Side-chain variants of a minibinder against the ATP synthase epsilon chain

The target was the ATP synthase epsilon chain of Ruthia magnifica subsp. Calyptogena magnifica: MSTIHVDVVSATESLYSGEVSCVFAPASTGELGIYPKHTALLSILKPGEVRVETDKGVESIYISGGIIEVQPDVVTIFSDTAIRADNLDESKALEAKQRAQEAIENATESQDISAIQVALAESIAQLQMINKIRSKKI

The starting design was a 76-residue minibinder: SGDPEDAERQYEEHQREYRRISAQLDKLLRIIEENEEILASDEFSGEEKERAKHILRFAKRVAKRLEEYLIEAAAQ

This is the structural model for those sequences.
Amino acid sequence: MSTIHVDVVSATESLYSGEVSCVFAPASTGELGIYPKHTALLSILKPGEVRVETDKGVESIYISGGIIEVQPDVVTIFSDTAIRADNLDESKALEAKQRAQEAIENATESQDISAIQVALAESIAQLQMINKIRSKKI
Amino acid sequence: SGDPEDAERQYEEHQREYRRISAQLDKLLRIIEENEEILASDEFSGEEKERAKHILRFAKRVAKRLEEYLIEAAAQ
């Protein structure tokens, strides 16, 4: 019966705003589960899935990483890039994964590969979400 | 406290967290700047400008929280 308000906002748009029974977010230390009346919290998110649960089911949103700010009655998730699960593009994510893997294999010893590793993590997270949605349909 | 290696490990973990949060603040400040440029330009629609105002409200609030965290952490 209790709900918490959630806003999922990217650099360019609001992807979700509504009352939910709980939120799951991919914190750097592991998945956070946020329920109504949760104490205040500020945490960094890695690339992955945000899930919100309502009385109508679960909605999933890919985020490229970001910040979660928790208050007892409202949660704000801010990410550079966010994509509703239904809008994920498998071909694009697979191409991004292959490019990142090739870039890692071809990197010289003088190059900083941390940005390439982030791009790889992003593509893997998107593909995992796509696979999860596909197996539920089948 | 007692064990110097534990104290040094905790200090290093604090410094890594500080740098991660500082990097997130830098990204957020860039997002703020981009959306303020949308508001200042004549090239964007009223709807795009209203969306930018909406994003700015959230981004500025979160940025303030990150700044407050970093000030408190630096005083430690």
């Amino acid at each position: 019966m209790s709900t918490i308000h959630v806003d999922v906002v990217s650099a360019t748009e609001s992807l979700y705003s509504g009352e939910v029974s709980c939120v799951f977010a991919p914190a750097s230390t592991g998945e956070l589960g946020i329920y109504p009346k949760h104490t205040a919290l500020l945490s960094i998110l890695k690339p992955g899935e945000v899930r919100v649960e309502t009385d109508k089911g679960v909605e999933s949103i890919y985020i490229s990483g970001g910040i979660i700010e928790v208050q007892p009655d409202v949660v704000t998730i801010f990410s550079d890039t966010a994509i509703r699960a239904d809008n994920l593009d498998e071909s694009k994510a697979l191409e991004a994964k292959q490019r990142a893997q090739e870039a890692i294999e071809n990197a010289t010893e003088s190059q900083d590969i941390s940005a390439i590793q982030v791009a790889l993590a992003e593509s893997i997270a998107q593909l995992q979400m796509i696979n999860k949605i596909r197996s539920k349909k089948i | 406290s007692g064990d110097p290696e534990d104290a040094e490990r905790q200090y290093e973990e604090h410094q890594r967290e500080y740098r991660r949060i500082s990097a997130q603040l830098d990204k957020l400040l860039r997002i703020i700047e981009e959306n303020e440029e949308i508001l200042a330009s004549d090239e964007f629609s009223g709807e795009e400008k209203e969306r930018a105002k909406h994003i700015l409200r959230f981004a500025k609030r979160v940025a303030k929280r990150l700044e407050e965290y970093l000030i408190e952490a630096a005083a430690q």

The site comprised target strands bearing Val9, Leu42, Ile44, Ile67 and Phe78 alongside Asp7, Glu69 and Thr76, together with the loop from Ser10 to Ser14. Two binder helices lay against it. All structures and binding effects below, however plausible, were computed and not measured. Each variant was compared with the reference, the best design up to that point. Residues belong to the binder unless assigned to the target.

The swaps p.Gln24Met and p.Arg65Lys were predicted to make binding far worse. In the starting design, Gln24 on the first helix lay against target Ile44, Gly66 and Ile67, while Arg65 on the second formed a salt bridge with target Glu69. The variant could not be placed reliably, and neither swap could be blamed alone.

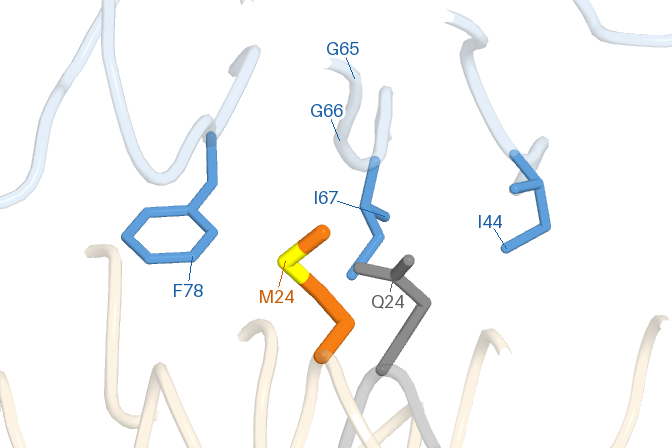
The p.Gln24Met swap near target Ile44, Gly66 and Ile67, with the old side chain gray, the new one orange and target residues blue. Each close-up shows one of several predicted models, with close polar atoms joined by dashes; the text counts only contacts that most of the models share.

Carrying p.Gln24Leu and p.His54Arg, the binder was severely impaired in predicted binding. His54, on the second helix, had only grazed target Ser14. No dependable pose emerged, although a second setback with a hydrophobic residue at position 24 suggested that polarity mattered there.

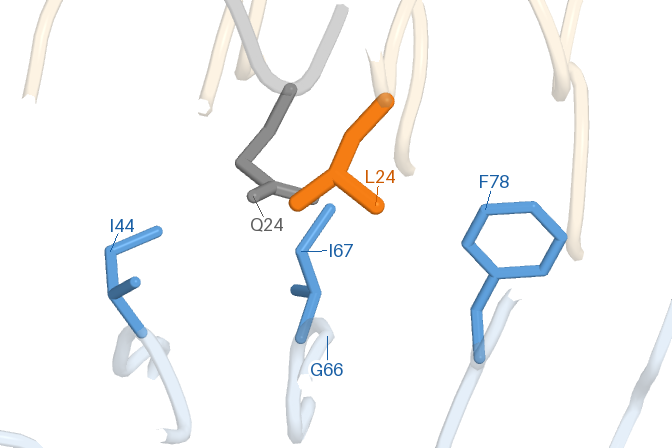
The p.Gln24Leu swap near target Ile44, Gly66 and Ile67.

The variant with p.Arg20Val and p.Arg51Asn was computed to perform far worse than the reference. Arg20 on the first helix had rested on target Ile44, and Arg51 on the second had met target Glu13. Without a trustworthy pose, the cause remained open.

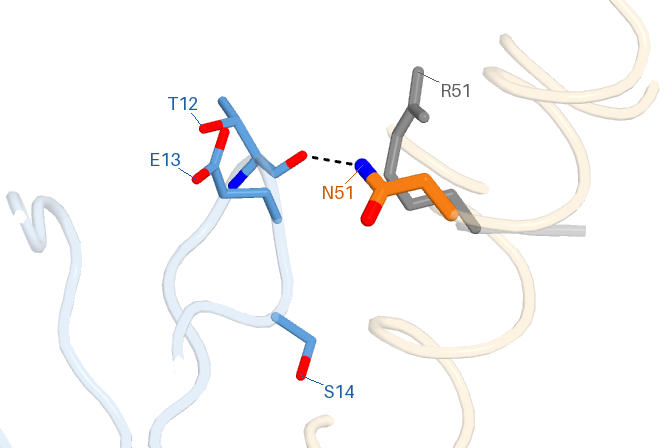
The p.Arg51Asn swap beside target Thr12, Glu13 and Ser14.

Modeling suggested that p.Ile31Leu greatly loosened binding. Ile31, on the first helix, had fitted against target Ala11 and Phe78, whereas the variant found no convincing placement. Because leucine matches isoleucine in size, the likely issue was shape, as the branch moved away from the beta carbon.

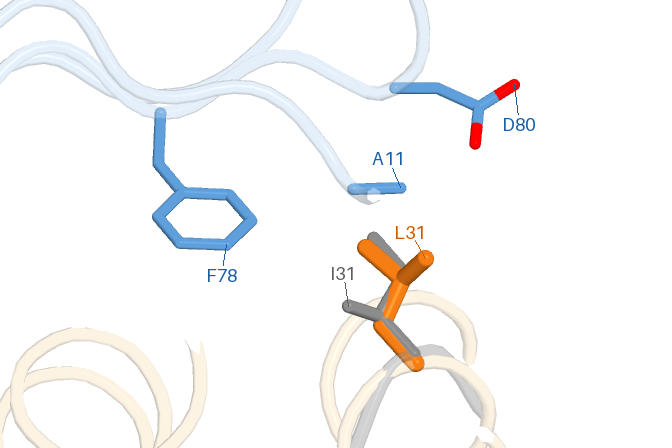
The p.Ile31Leu variant laid onto the earlier design's pose, with target Ala11, Phe78 and Asp80.

All told, the variant with p.Arg20Gln and p.Ile31Val was expected to bind more strongly, and it became the reference. Gln20 kept the contact with target Ile44, and Val31 those with target Ala11 and Phe78, while Phe58 lost touch with target Phe78. Valine preserved beta branching, but the contacts did not explain the gain.

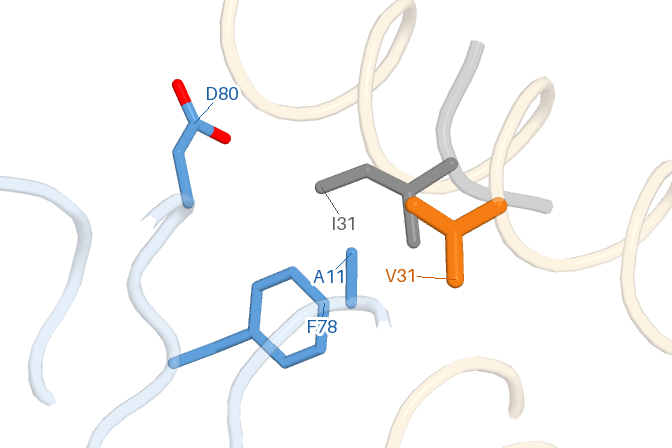
The p.Ile31Val swap near target Ala11, Phe78 and Asp80.

Together, p.Leu66Ala and p.Tyr69Trp made for a better predicted binder, and both were carried forward. On the second helix, Leu66 had pressed on target Leu42 and Ile67, whereas alanine scarcely reached the former. Trp69, like the tyrosine, lay on target Leu42. Ile21 gained contact with target Leu42, and Gln24 with target Ile44, so redistributing bulk may have let the first helix settle closer.

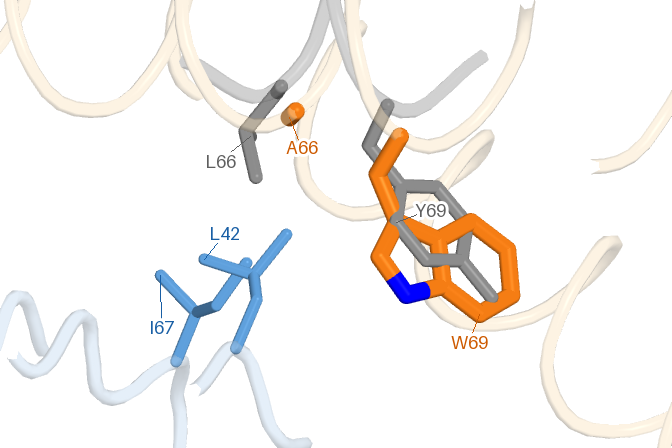
The p.Leu66Ala and p.Tyr69Trp swaps with target Leu42 and Ile67.

The swap p.Phe58Leu was predicted to improve binding and joined the reference. Phe58, on the second helix, had covered target Asp7, Val9 and Thr76; leucine kept these and added target Phe78. His54 gained a hydrogen bond to target Asp7 and Val62 reached target Phe78, although Gln24, Val31 and Arg51 lost some packing. The smaller aliphatic side chain probably fitted the strands better than the ring.

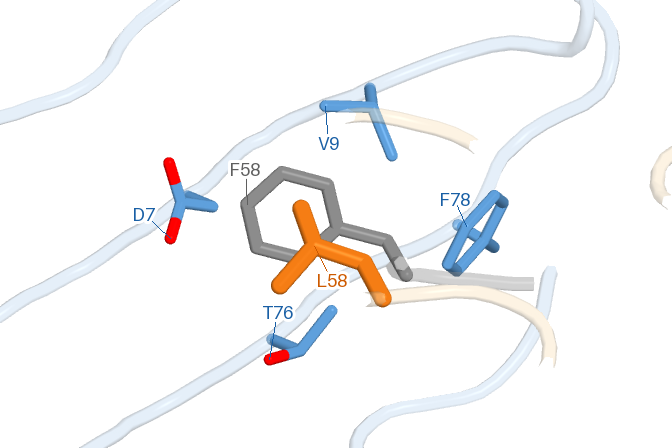
The p.Phe58Leu swap among target Asp7, Val9, Thr76 and Phe78.

Carrying p.Pro4Leu and p.Arg51Lys, the binder was essentially unchanged in computed binding, so the reference stood. Position 4 made no lasting target contact in either form. Lys51 formed a salt bridge with target Glu13, which arginine had only brushed, while Ile21 lost target Leu42. Such a peripheral ion pair may have been worth little in competition with water.

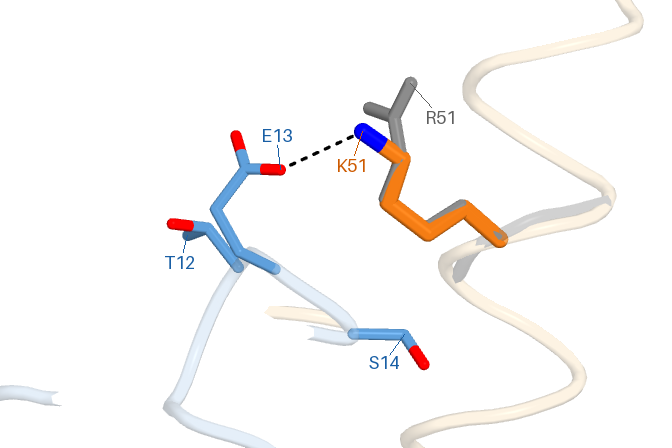
The p.Arg51Lys swap beside target Thr12, Glu13 and Ser14.

The variant with p.Gln24Gly and p.Leu58Glu performed far worse than the reference in the predictions. Glycine gave up nearly all packing on target Gly66 and Ile67. Glu58 hydrogen-bonded to target Thr76 and still met Phe78 there, but brought its negative charge close to target Asp7. Repulsion and lost packing plausibly outweighed a salt bridge gained between Arg65 and target Glu69.

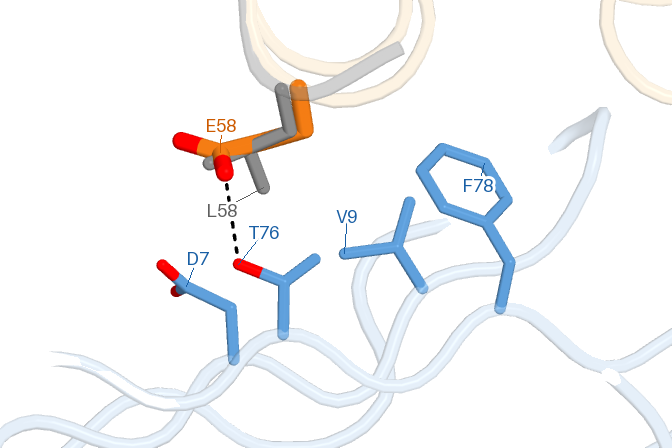
The p.Leu58Glu swap among target Asp7, Val9, Thr76 and Phe78.

The modeled complex suggested that p.His54Asn left binding about the same, and it was not kept. Asparagine lost the hydrogen bond to target Asp7 and found no stable partner, while Gln24 regained target Ile44. That bond therefore appeared dispensable.

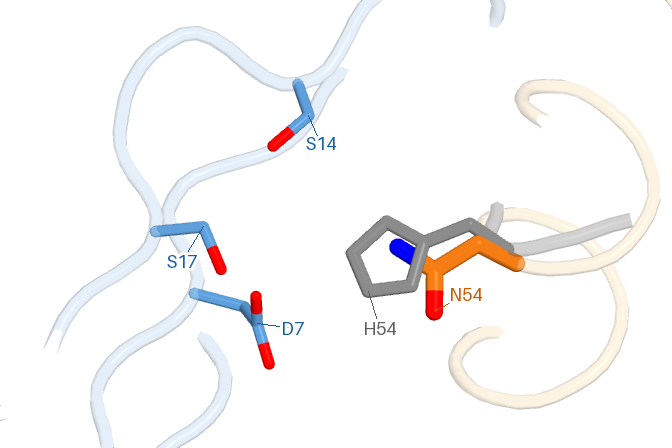
The p.His54Asn swap near target Asp7, Ser14 and Ser17.

Overall, the variant with p.Leu58Gly and p.Ala66Ile was expected to bind far more weakly. Gly58 merely grazed target Thr76, vacating the patch that leucine had covered, while Ile66 reached target Leu42 and Ile67. The lost packing and glycine's poor helix propensity offered a likely explanation, though renewed bulk at position 66 may have contributed.

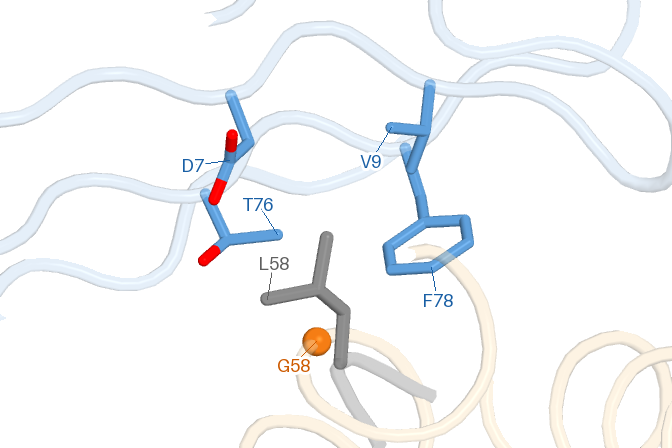
The p.Leu58Gly swap among target Asp7, Val9, Thr76 and Phe78.

The pair p.Ile55Gln and p.Val62Ile, both on the second helix, made for a worse predicted binder. Ile55 had lain along target Ala11, Thr12 and Glu13; glutamine instead met target Val9 and hydrogen-bonded to the target backbone at Ser10, Ala11 and Glu13. Ile62 exchanged target Phe78 for target Ile67, and Leu58 and Ala59 also lost that ring, although Val31 regained it. The new bonds apparently did not repay the disturbed packing.

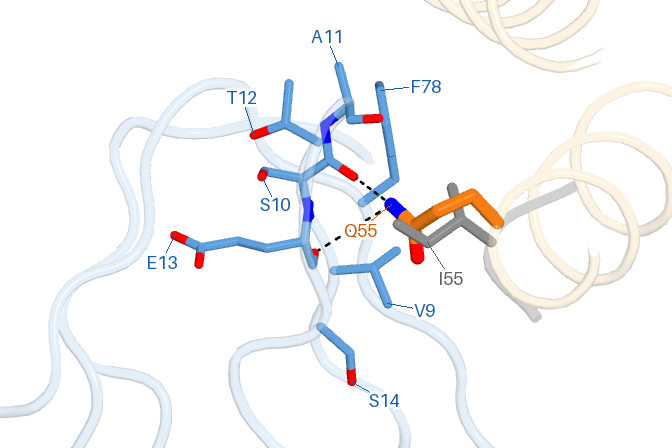
The p.Ile55Gln swap beside target Val9, Ser10, Ala11 and Glu13.

The swaps p.Ile21Met and p.Val62Arg were computed to make binding far worse. Ile21 on the first helix had contacted target Leu42 and Ile44, and Val62 had sat against target Glu69, Thr76 and Phe78. No reliable pose was obtained. A long, charged arginine may have fitted poorly in the valine's place, but its effect was not isolated.

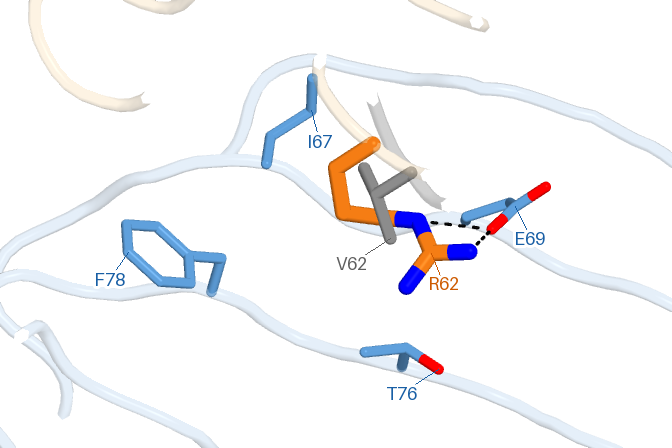
The p.Val62Arg swap among target Ile67, Glu69, Thr76 and Phe78.

With p.Gln24Asn and p.Ile55Ser, the binder was greatly impaired in modeled binding. Asn24 retained target Gly66 and Ile67, but Ser55 had no persistent contact, and Asn35 lost its hydrogen bond to the backbone of target Ala11. Target Phe78 again gained Val31 while losing Leu58 and Ala59. This pattern pointed to a weakened hold on the loop, without excluding a cost at position 24.

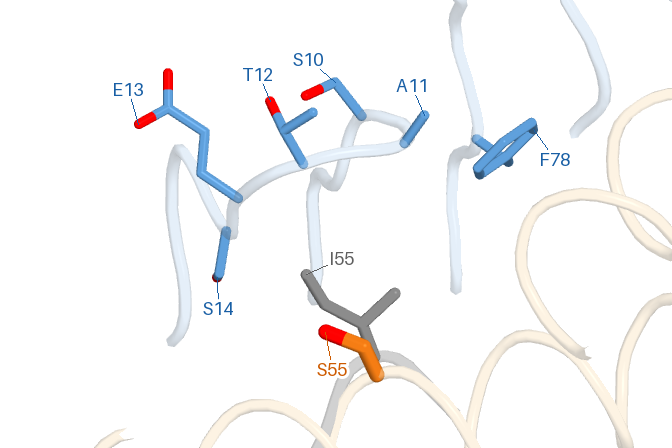
The p.Ile55Ser swap beside target Ala11, Thr12, Glu13 and Phe78.

The variant with p.Gln24Glu and p.His54Phe was predicted to perform on par with the reference, which was retained. Glu24 kept target Gly66 and Ile67 and added target Ile44. Phe54 replaced the hydrogen bond with packing against target Asp7 and Ser14. Glutamate, being polar and shaped like glutamine, seemed an acceptable substitute.

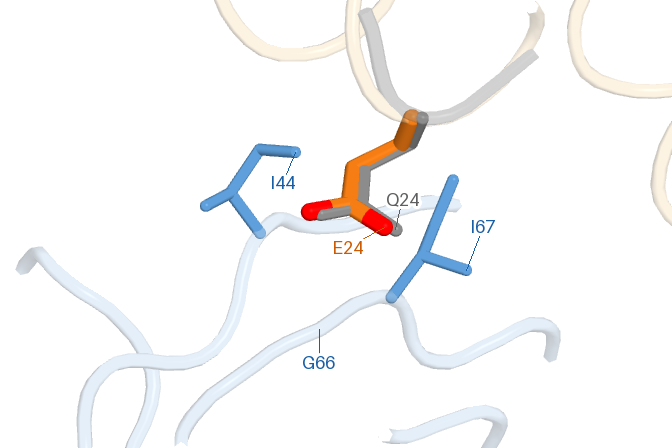
The p.Gln24Glu swap near target Ile44, Gly66 and Ile67.

The modeled complex indicated that p.Ala59Trp with p.Arg61Ser greatly loosened binding. On the second helix, Ala59 had sat against target Phe78, while Arg61 had formed a salt bridge with target Glu69 and a hydrogen bond with target Thr76. Ser61 offered only a hydrogen bond to target Glu69. Trp59 met target Ala11 and Phe78 and bonded to the backbone of target Ser10, but the binder shifted, detaching Asn35 and Ile55 from target Ala11. Crowding and the lost charge could both have contributed.

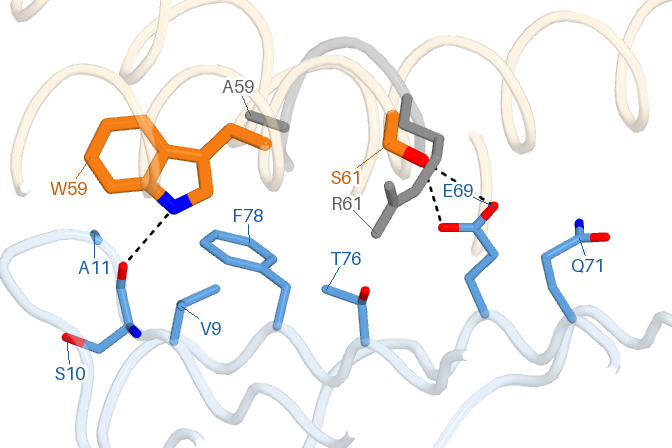
The p.Ala59Trp and p.Arg61Ser swaps with target Ser10, Ala11, Glu69, Thr76 and Phe78.

The swap p.Ile55Pro made for a worse binder in the predictions. Proline only skimmed target Ser10, Ala11 and Phe78, giving up isoleucine's packing along the loop. Lacking a backbone amide hydrogen, it may also have strained the helix.

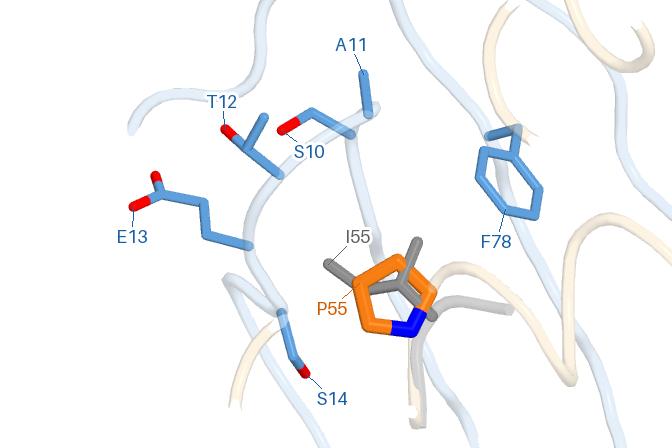
The p.Ile55Pro swap beside the target's Ser10 to Ser14 loop and Phe78.

The best design carried p.Arg20Gln, p.Ile31Val, p.Phe58Leu, p.Leu66Ala and p.Tyr69Trp. Its interface was modeled with confidence, and it was predicted to bind far better than the starting design.

Its sequence was: SGDPEDAERQYEEHQREYRQISAQLDKLLRVIEENEEILASDEFSGEEKERAKHILRLAKRVAKRAEEWLIEAAAQ

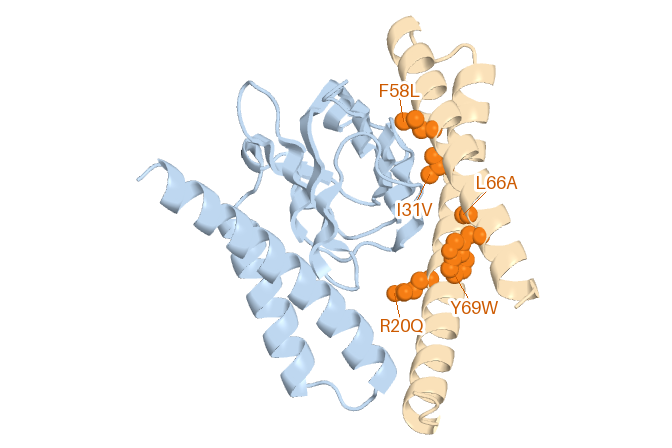
The whole final complex, with the target pale blue, the binder pale orange and side chains differing from the start as orange spheres.

The predictions favored compact hydrophobic side chains around target Phe78, supplied by Leu28, Leu58, Ala59 and Val62, with leucine preferred to phenylalanine at position 58. The target loop was best held by Ile55, a beta-branched residue at position 31 and the Asn35 hydrogen bond. Near target Leu42 and Ile44, the favored arrangement combined Gln20 and Ile21 with a small Ala66 and a large Trp69. Position 24 suited glutamine or, apparently, glutamate. Arg61 and Lys27 paired with target Glu69 and Asp80, respectively, whereas polar bonds from positions 51 and 54 seemed to add little.

The predictions disfavored leucine at position 31 and proline at position 55. Less certainly, since these swaps came in pairs, they also argued against hydrophobic or shortened residues at 24, polar residues at 55, glycine or an acid at 58, added bulk at 59 or 62, and removal of Arg61.